Mutating an antibody Fv against ferrous iron transport protein A

The target was ferrous iron transport protein A from Clostridium.

Target sequence: MQSLAKVQAGESCEIKWMFGNADVMNFLERYGIKEGSRIRVLGRVLDGLIIGNGKVRLALGDEVAERIQV

Starting heavy (HC) and light (LC) chains, each numbered sequentially: VH: EVQLQQSGGELAKPGASVKMSCKSSGYDLTKDGIHWAKQAAGAGLEWIGYIHASLRLIAYNAAFKGKATLAADKSSSTAYMAAAALTSEDSAVYYCARQNSNGESYWGQGTTLTVSS VL: DVLMTQAPLTLPVSLGDQASISCRSSQALQDSNGEILLEWYLQKPGQSPALLIYKLSNRFSGVPDRFSGSGSGTDFTLKISRVEAEDLGVYYCFQENDGPFTFGGGTKLEIK

A model of the two together, with the target as the first chain:
């Protein structure tokens, strides 16, 4: 199990658990990003990363990504 | 409640890019997220994406991949949407809407983009 | 994507009538907290959309109580108990339960 922030671009993974600000957690759920979800890391930006599930793309700051375990 | 102020209408050539703005004065942008939506003439509304600067979240509708890029500048309380590789299909009114944590939204007046054929 | 289907497309009314607008989703709307994140907007001619109802049934500040939202599962309704002239325009439903977020196609409320 590792932080999502450490996953390499191009890799797919399953979210095992996640924690943090309730508003962030509710936001992520609206895009299908929750425990058990499969996501793909699409790339990295200066202080965050881009993930996707085929319908949406999300840019997450490192502090958000660090709180997601895969 | 202070309405969002959107930048003025744009006329662009095919293949160009534009950057439109959405400004909130008198309100702390870091408290709310900003939605962007497109309405082509005579058409309904299509959600483009969302940015929440303080939570460091940006979401895009995959249908706008490669078309739209969202950004925000907290110091000026300004959100931006850039649209690239314009075609006549991009001609529309573009709205921004701020949304607080309770789910209430407040819309700007819209920016009309016209892409010449 | 969640498809939002509105009916009718055009709703002619007399002032003072009750109006009822339907919005149906292609999948049930509910998050893990039990919230149905369905909104209703009114767009008057030449104006931006204005929020009427959020989270299924909450009236936005300043919206008269003649507007009410309800529904569950895939079926949702906006009711206007006594239509007034300022109510005329195009009504849109909008869901935020499953991204990408989607609008209904609109219902035009007009005088017959």
């Amino acid at each position: 199990m590792q932080s999502l922030a450490k996953v390499q671009a191009g890799e797919s993974c399953e979210i095992k658990w996640m924690f943090g600000n309730a508003d962030v957690m509710n936001f992520l759920e609206r895009y299908g990003i929750k425990e058990g979800s499969r996501i793909r890391v699409l790339g990295r930006v200066l202080d965050g990363l881009i993930i996707g599930n085929g319908k949406v793309r999300l840019a997450l700051g490192d502090e958000v990504a660090e709180r997601i375990q895969v | 409640e202070v309405q969002l102020q959107q930048s003025g209408g744009e006329l662009a050539k095919p293949g160009a890019s534009v950057k439109m703005s959405c400004k909130s004065s008198g309100y702390d942008l870091t408290k709310d997220g900003i939605h962007w939506a497109k309405q082509a003439a005579g058409a309904g509304l299509e959600w483009i994406g969302y940015i929440h600067a303080s939570l460091r979240l940006i979401a895009y509708n995959a249908a706008f991949k490669g078309k739209a890029t969202l950004a925000a500048d907290k110091s000026s309380s300004t959100a931006y949407m850039a649209a690239a590789a314009l075609t006549s299909e991009d001609s529309a009114v573009y709205y921004c809407a701020r949304q607080n944590s309770n789910g209430e939204s407040y819309w700007g007046q819209g920016t009309t983009l016209t892409v010449s054929s | 994507d969640v498809l939002m289907t509105q009916a009718p497309l055009t709703l002619p009314v007399s002032l003072g009538d009750q109006a009822s607008i339907s919005c149906r989703s292609s999948q049930a709307l509910q998050d893990s907290n039990g919230e149905i994140l369905l909104e209703w907007y009114l767009q008057k001619p030449g104006q931006s959309p204005a929020l009427l109802i959020y989270k299924l049934s909450n009236r936005f500040s300043g919206v008269p109580d003649r507007f009410s939202g309800s529904g569950s599962g895939t079926d949702f309704t906006l009711k206007i108990s006594r239509v007034e002239a300022e109510d005329l325009g195009v009504y849109y439903c909008f869901q935020e339960n499953d991204g990408p977020f989607t609008f209904g196609g609109g219902t035009k409320l007009e005088i017959k």

All structures and binding effects here were computed, and none was measured experimentally.

1. Our model estimated that HC A59I + LC L37E + LC G99E greatly diminished binding. LC E37 gained a salt bridge to target R30, but LC E99 traded glycine's backbone hydrogen bond with R30 for one with target K55. The pose shifted, and HC I59 and W47 lost their packing on target Y31, suggesting little room for larger side chains.

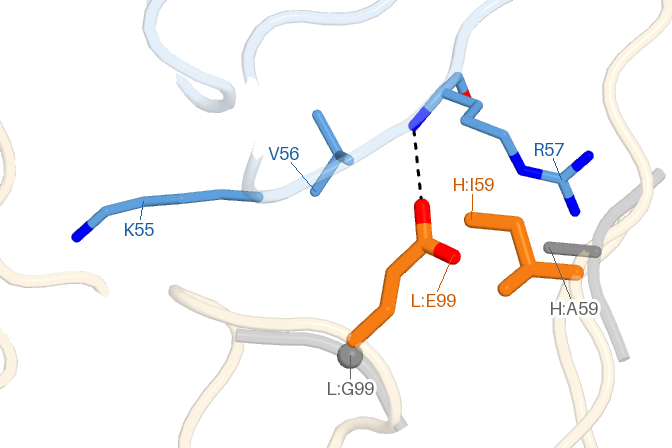
LC G99E and HC A59I near target K55, V56 and R57, with the old binder overlaid on the new pose (old side chains gray, new orange, target blue). Throughout, dashed lines are the polar contacts of just the one model drawn; the text follows the consensus of the predictions, so the two can differ.

2. Predicted affinity after HC I58L + LC S32R + LC P100G fell sharply. HC I58 had paired backbones with target A59, LC S32 had hydrogen-bonded to target E29, and LC P100 had packed against target K55 and V56. The mutant could not be placed reliably, leaving the cause unclear.

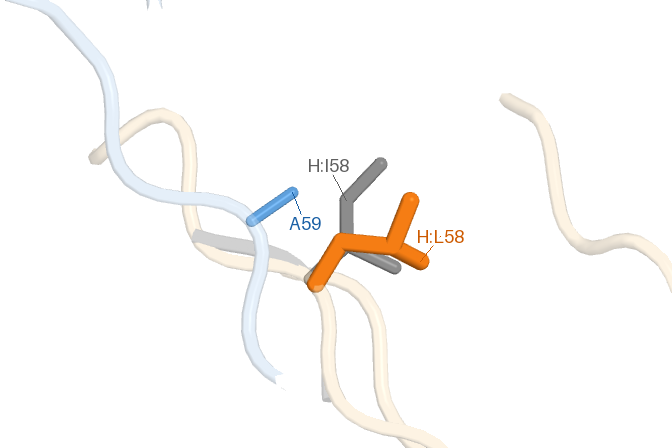
HC I58L beside target A59.

3. With LC L37F + LC P100M, binding would probably be badly compromised. Again no dependable complex emerged. LC L37, in CDR-L1, had rested on target R30, while the rigid proline may have helped shape CDR-L3 against target V56.

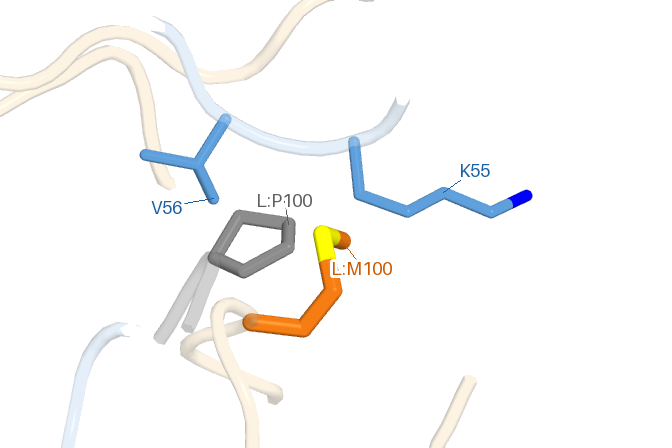
LC P100M beside target K55 and V56.

4. On this prediction, HC Y50L + LC E96D + LC D98T made binding much weaker. HC L50 still packed on target F27, and LC D96 kept the salt bridge to target R30. However, LC D98's salt bridge to target K55 disappeared and CDR-L1 loosened its hold, so the cost may have been spread across the LC.

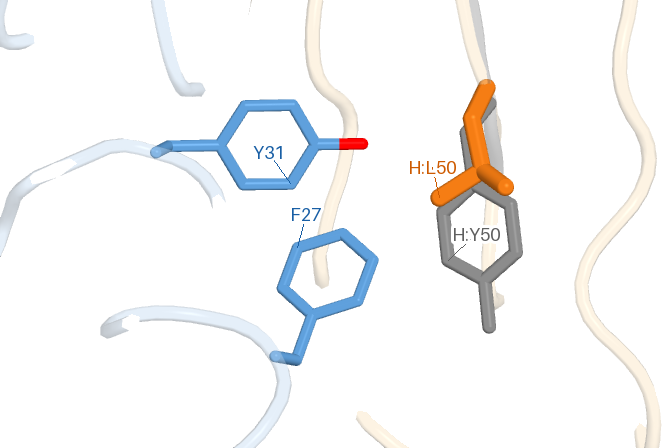
HC Y50L beside target F27 and Y31.

5. In the calculation, HC A59G + LC E96Q + LC N97D seemed to hurt binding. Glycine removed the HC methyl group that had packed on target Y31, and neutral LC Q96 gave up the salt bridge to target R30. LC D97 only grazed target E29 and R30, offering little compensation.

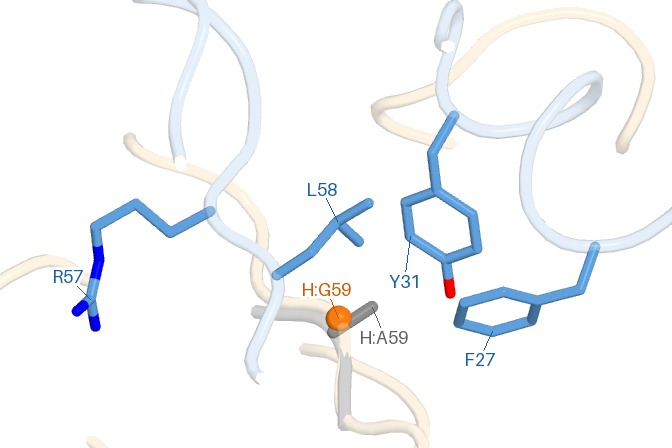
HC A59G among target F27, Y31, R57 and L58.

6. Per the model, binding after LC S32N + LC L37M + LC F101I moved downward from the parent sequence. LC N32 preserved the hydrogen bonds to target E29, but LC M37 and I101 no longer packed on target R30. The salt bridge from LC D98 to target K55 also went.

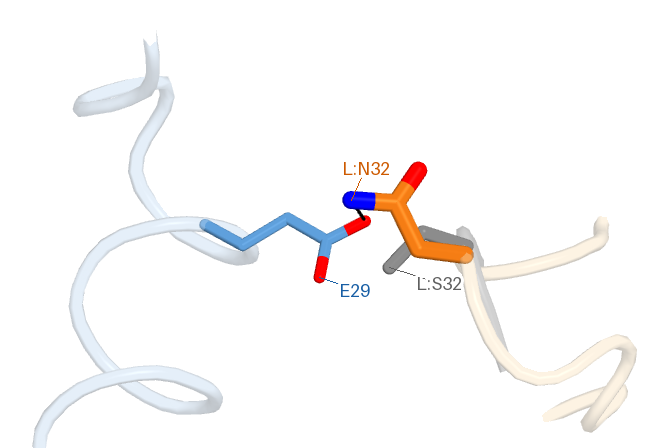
LC S32N beside target E29.

7. Our model estimated that HC R56T + HC A59P weakened binding greatly. Threonine kept the backbone hydrogen bond to target G61 but lost arginine's salt bridges to target D47 and E63. HC P59 packed on target F27, Y31 and L58, yet its neighbors HC L57 and I58 lost packing, perhaps because proline distorted this stretch of CDR-H2.

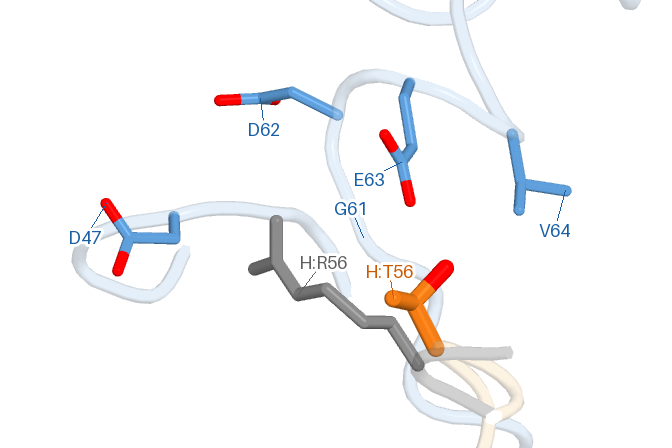
HC R56T near target D47, G61 and E63.

8. Computed affinity after HC R56H + LC G99T + LC P100D was much reduced, and no convincing pose was found. Histidine, short and mostly neutral, was probably a poor partner for target E63, but the two CDR-L3 mutations could equally have been responsible.

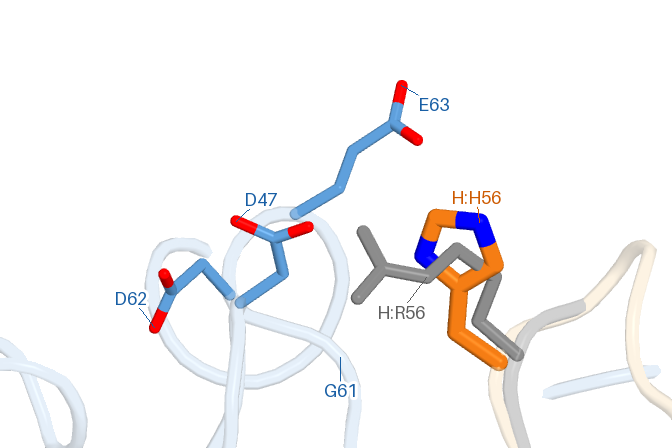
HC R56H near target D47, G61 and E63.

9. With HC R56K + LC L37P + LC F101D, binding would probably be improved, and this mutant became the parent sequence. HC K56 let go of target D47 but retained the E63 salt bridge and G61 backbone bond. LC D101 added a hydrogen bond to target Y31 while still packing against it, plausibly suiting the tyrosine's polar hydroxyl. LC P37 made no lasting contact.

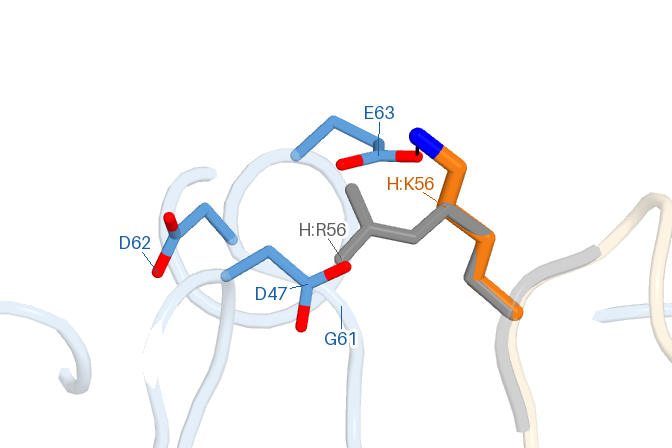
HC R56K near target D47, G61 and E63.

10. On this prediction, HC K56R + LC S32A + LC G99A made binding far weaker. Arginine recovered its contacts with target D47, but LC A32 could not hydrogen-bond to target E29. LC A99 packed on target Y31 and V56 at the expense of the backbone bond to R30, hinting that even a methyl group disturbed this loop.

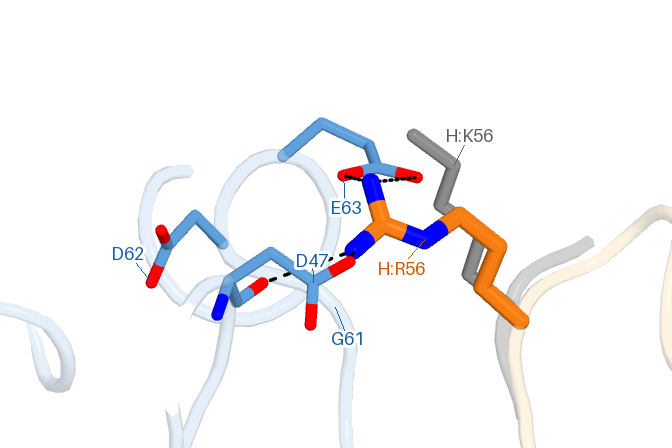
HC K56R near target D47, G61 and E63.

11. In the calculation, HC H52R + HC L55Y seemed to help binding, and both mutations were carried forward. HC H52 had made no stable contact, whereas arginine formed a salt bridge with target D23. HC Y55 kept leucine's packing on target V24, extended it to N21 and D23, and hydrogen-bonded to D23. Both thus complemented the same acidic helix residue.

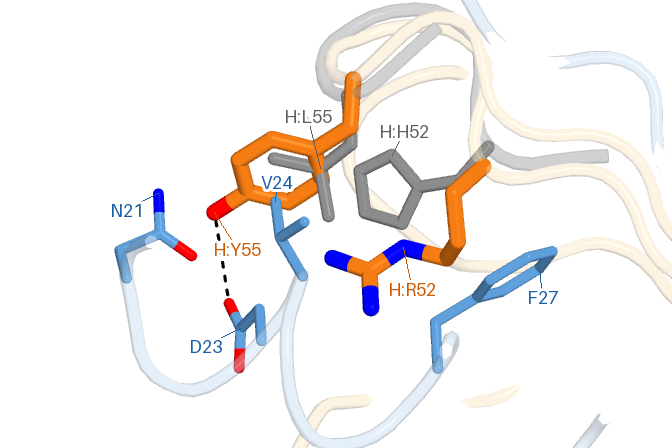
HC L55Y and HC H52R near target N21, D23, V24 and F27.

12. Modelled binding after HC Y50K + LC D98L + LC G99A moved downward. HC K50 still packed on target F27 and Y31, though it brought positive charge toward a patch containing target R30. LC L98, like the aspartate by then, only brushed R30. LC A99 again forfeited the backbone bond to R30.

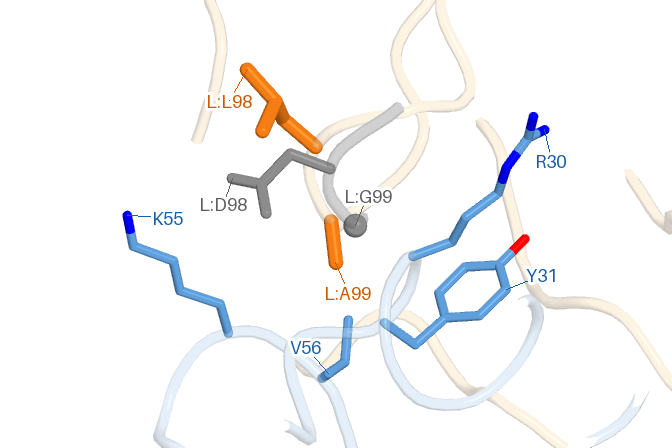
LC G99A and LC D98L near target R30, Y31, K55 and V56.

13. Our model estimated that LC S32N + LC D98F + LC D101N left binding about the same, and the parent sequence was kept. The asparagines preserved the hydrogen bonds to target E29 and Y31, while LC F98 stayed peripheral. This suggested that hydrogen bonding mattered more than charge at LC position 101.

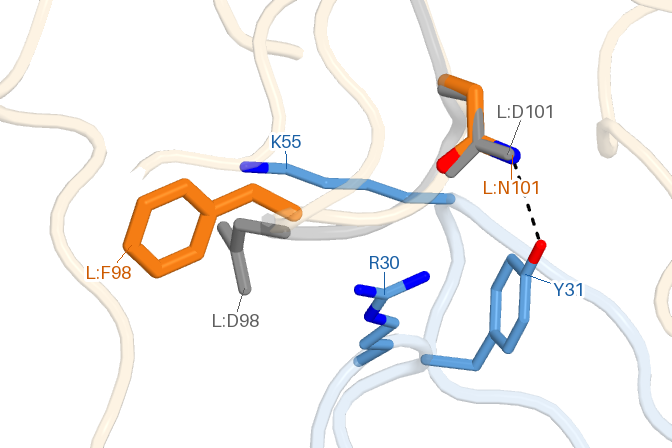
LC D101N and LC D98F near target R30, Y31 and K55.

14. Predicted affinity after HC I58R + HC A59G + LC S32N dropped steeply, with no trustworthy pose. LC S32N had been tolerated in the previous mutant, so suspicion fell on the HC pair, which replaced side chains packed against target A59, F27 and Y31.

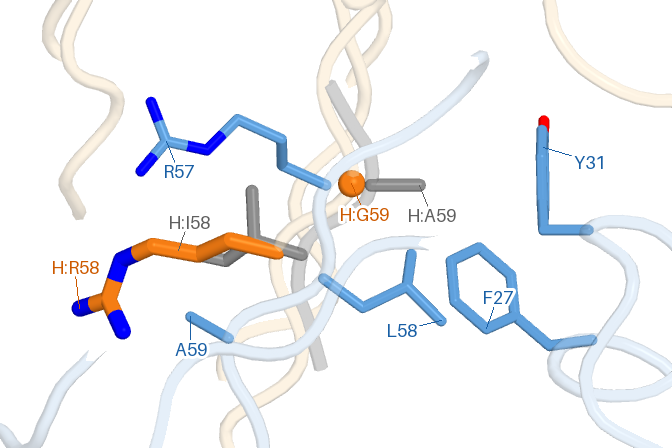
HC I58R and HC A59G near target F27, Y31 and A59.

15. With HC Y50E + HC L57V + LC E96L, binding would probably be improved, giving a new parent sequence. HC E50 took over the salt bridge to target R30 that LC L96 relinquished, hydrogen-bonded to target Y31 and still packed on F27. HC V57 lost target V24 but held F27 and V64. The predicted gain came even though HC R52 left target D23 to lie on F27, near the like-charged R30.

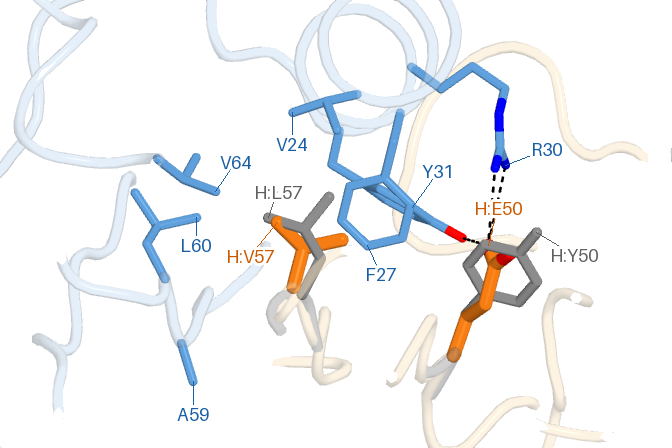
HC L57V and HC Y50E near target F27, R30, Y31 and V64.

16. On this prediction, HC E50Y + HC K56R made binding weaker. Tyrosine kept the packing on target F27 but lost glutamate's bonds to R30 and Y31, and HC Y55 lost its hydrogen bond to target D23. HC R56 regained target D47, evidently without making up the difference. The reversions were consistent with a useful role for HC E50, although they did not isolate it.

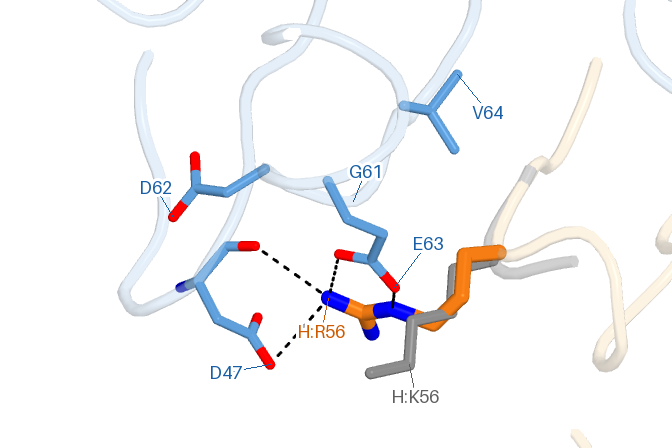
HC K56R near target D47, G61 and E63.

Mutant 15 was the best overall, with a confidently modelled interface and far better predicted binding than the start. It carried HC Y50E + H52R + L55Y + R56K + L57V and LC L37P + E96L + F101D.

Final sequence: VH: EVQLQQSGGELAKPGASVKMSCKSSGYDLTKDGIHWAKQAAGAGLEWIGEIRASYKVIAYNAAFKGKATLAADKSSSTAYMAAAALTSEDSAVYYCARQNSNGESYWGQGTTLTVSS VL: DVLMTQAPLTLPVSLGDQASISCRSSQALQDSNGEIPLEWYLQKPGQSPALLIYKLSNRFSGVPDRFSGSGSGTDFTLKISRVEAEDLGVYYCFQLNDGPDTFGGGTKLEIK

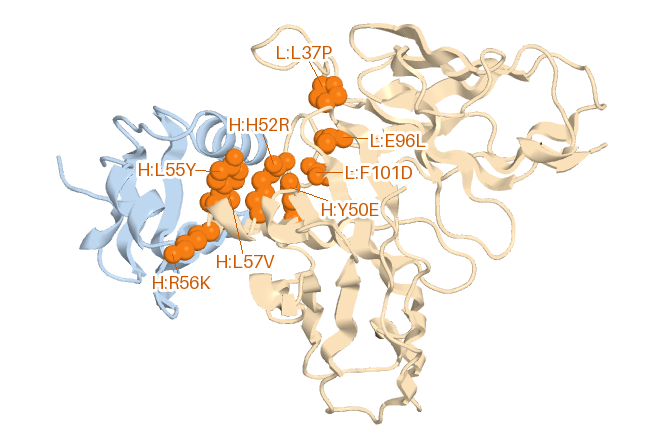
The final complex, with the target pale blue, the binder pale orange and side chains differing from the start as orange spheres.

The predictions favored a binder that paired backbones with target K55, R57, A59 and G61, through HC A62, Y60, I58 and K56. Beside that pairing, they favored compact hydrophobic side chains, HC V57 and A59, against target V64, F27 and Y31, with HC W47 also covering Y31.

Polar groups completed the preferred interface: an acid at HC 50 for target R30 and Y31, a hydrogen-bonding aspartate or asparagine at LC 101 for Y31, tyrosine at HC 55 for target D23 and V24, and lysine at HC 56 for target E63. Reaching target D47 appeared dispensable.

The mutations to avoid were replacements of HC I58, HC A59, LC G99 or LC P100, and loss of the positive charge at HC 56. Every mutant containing one was predicted to bind worse, though always alongside other mutations, so each individual preference remained an inference.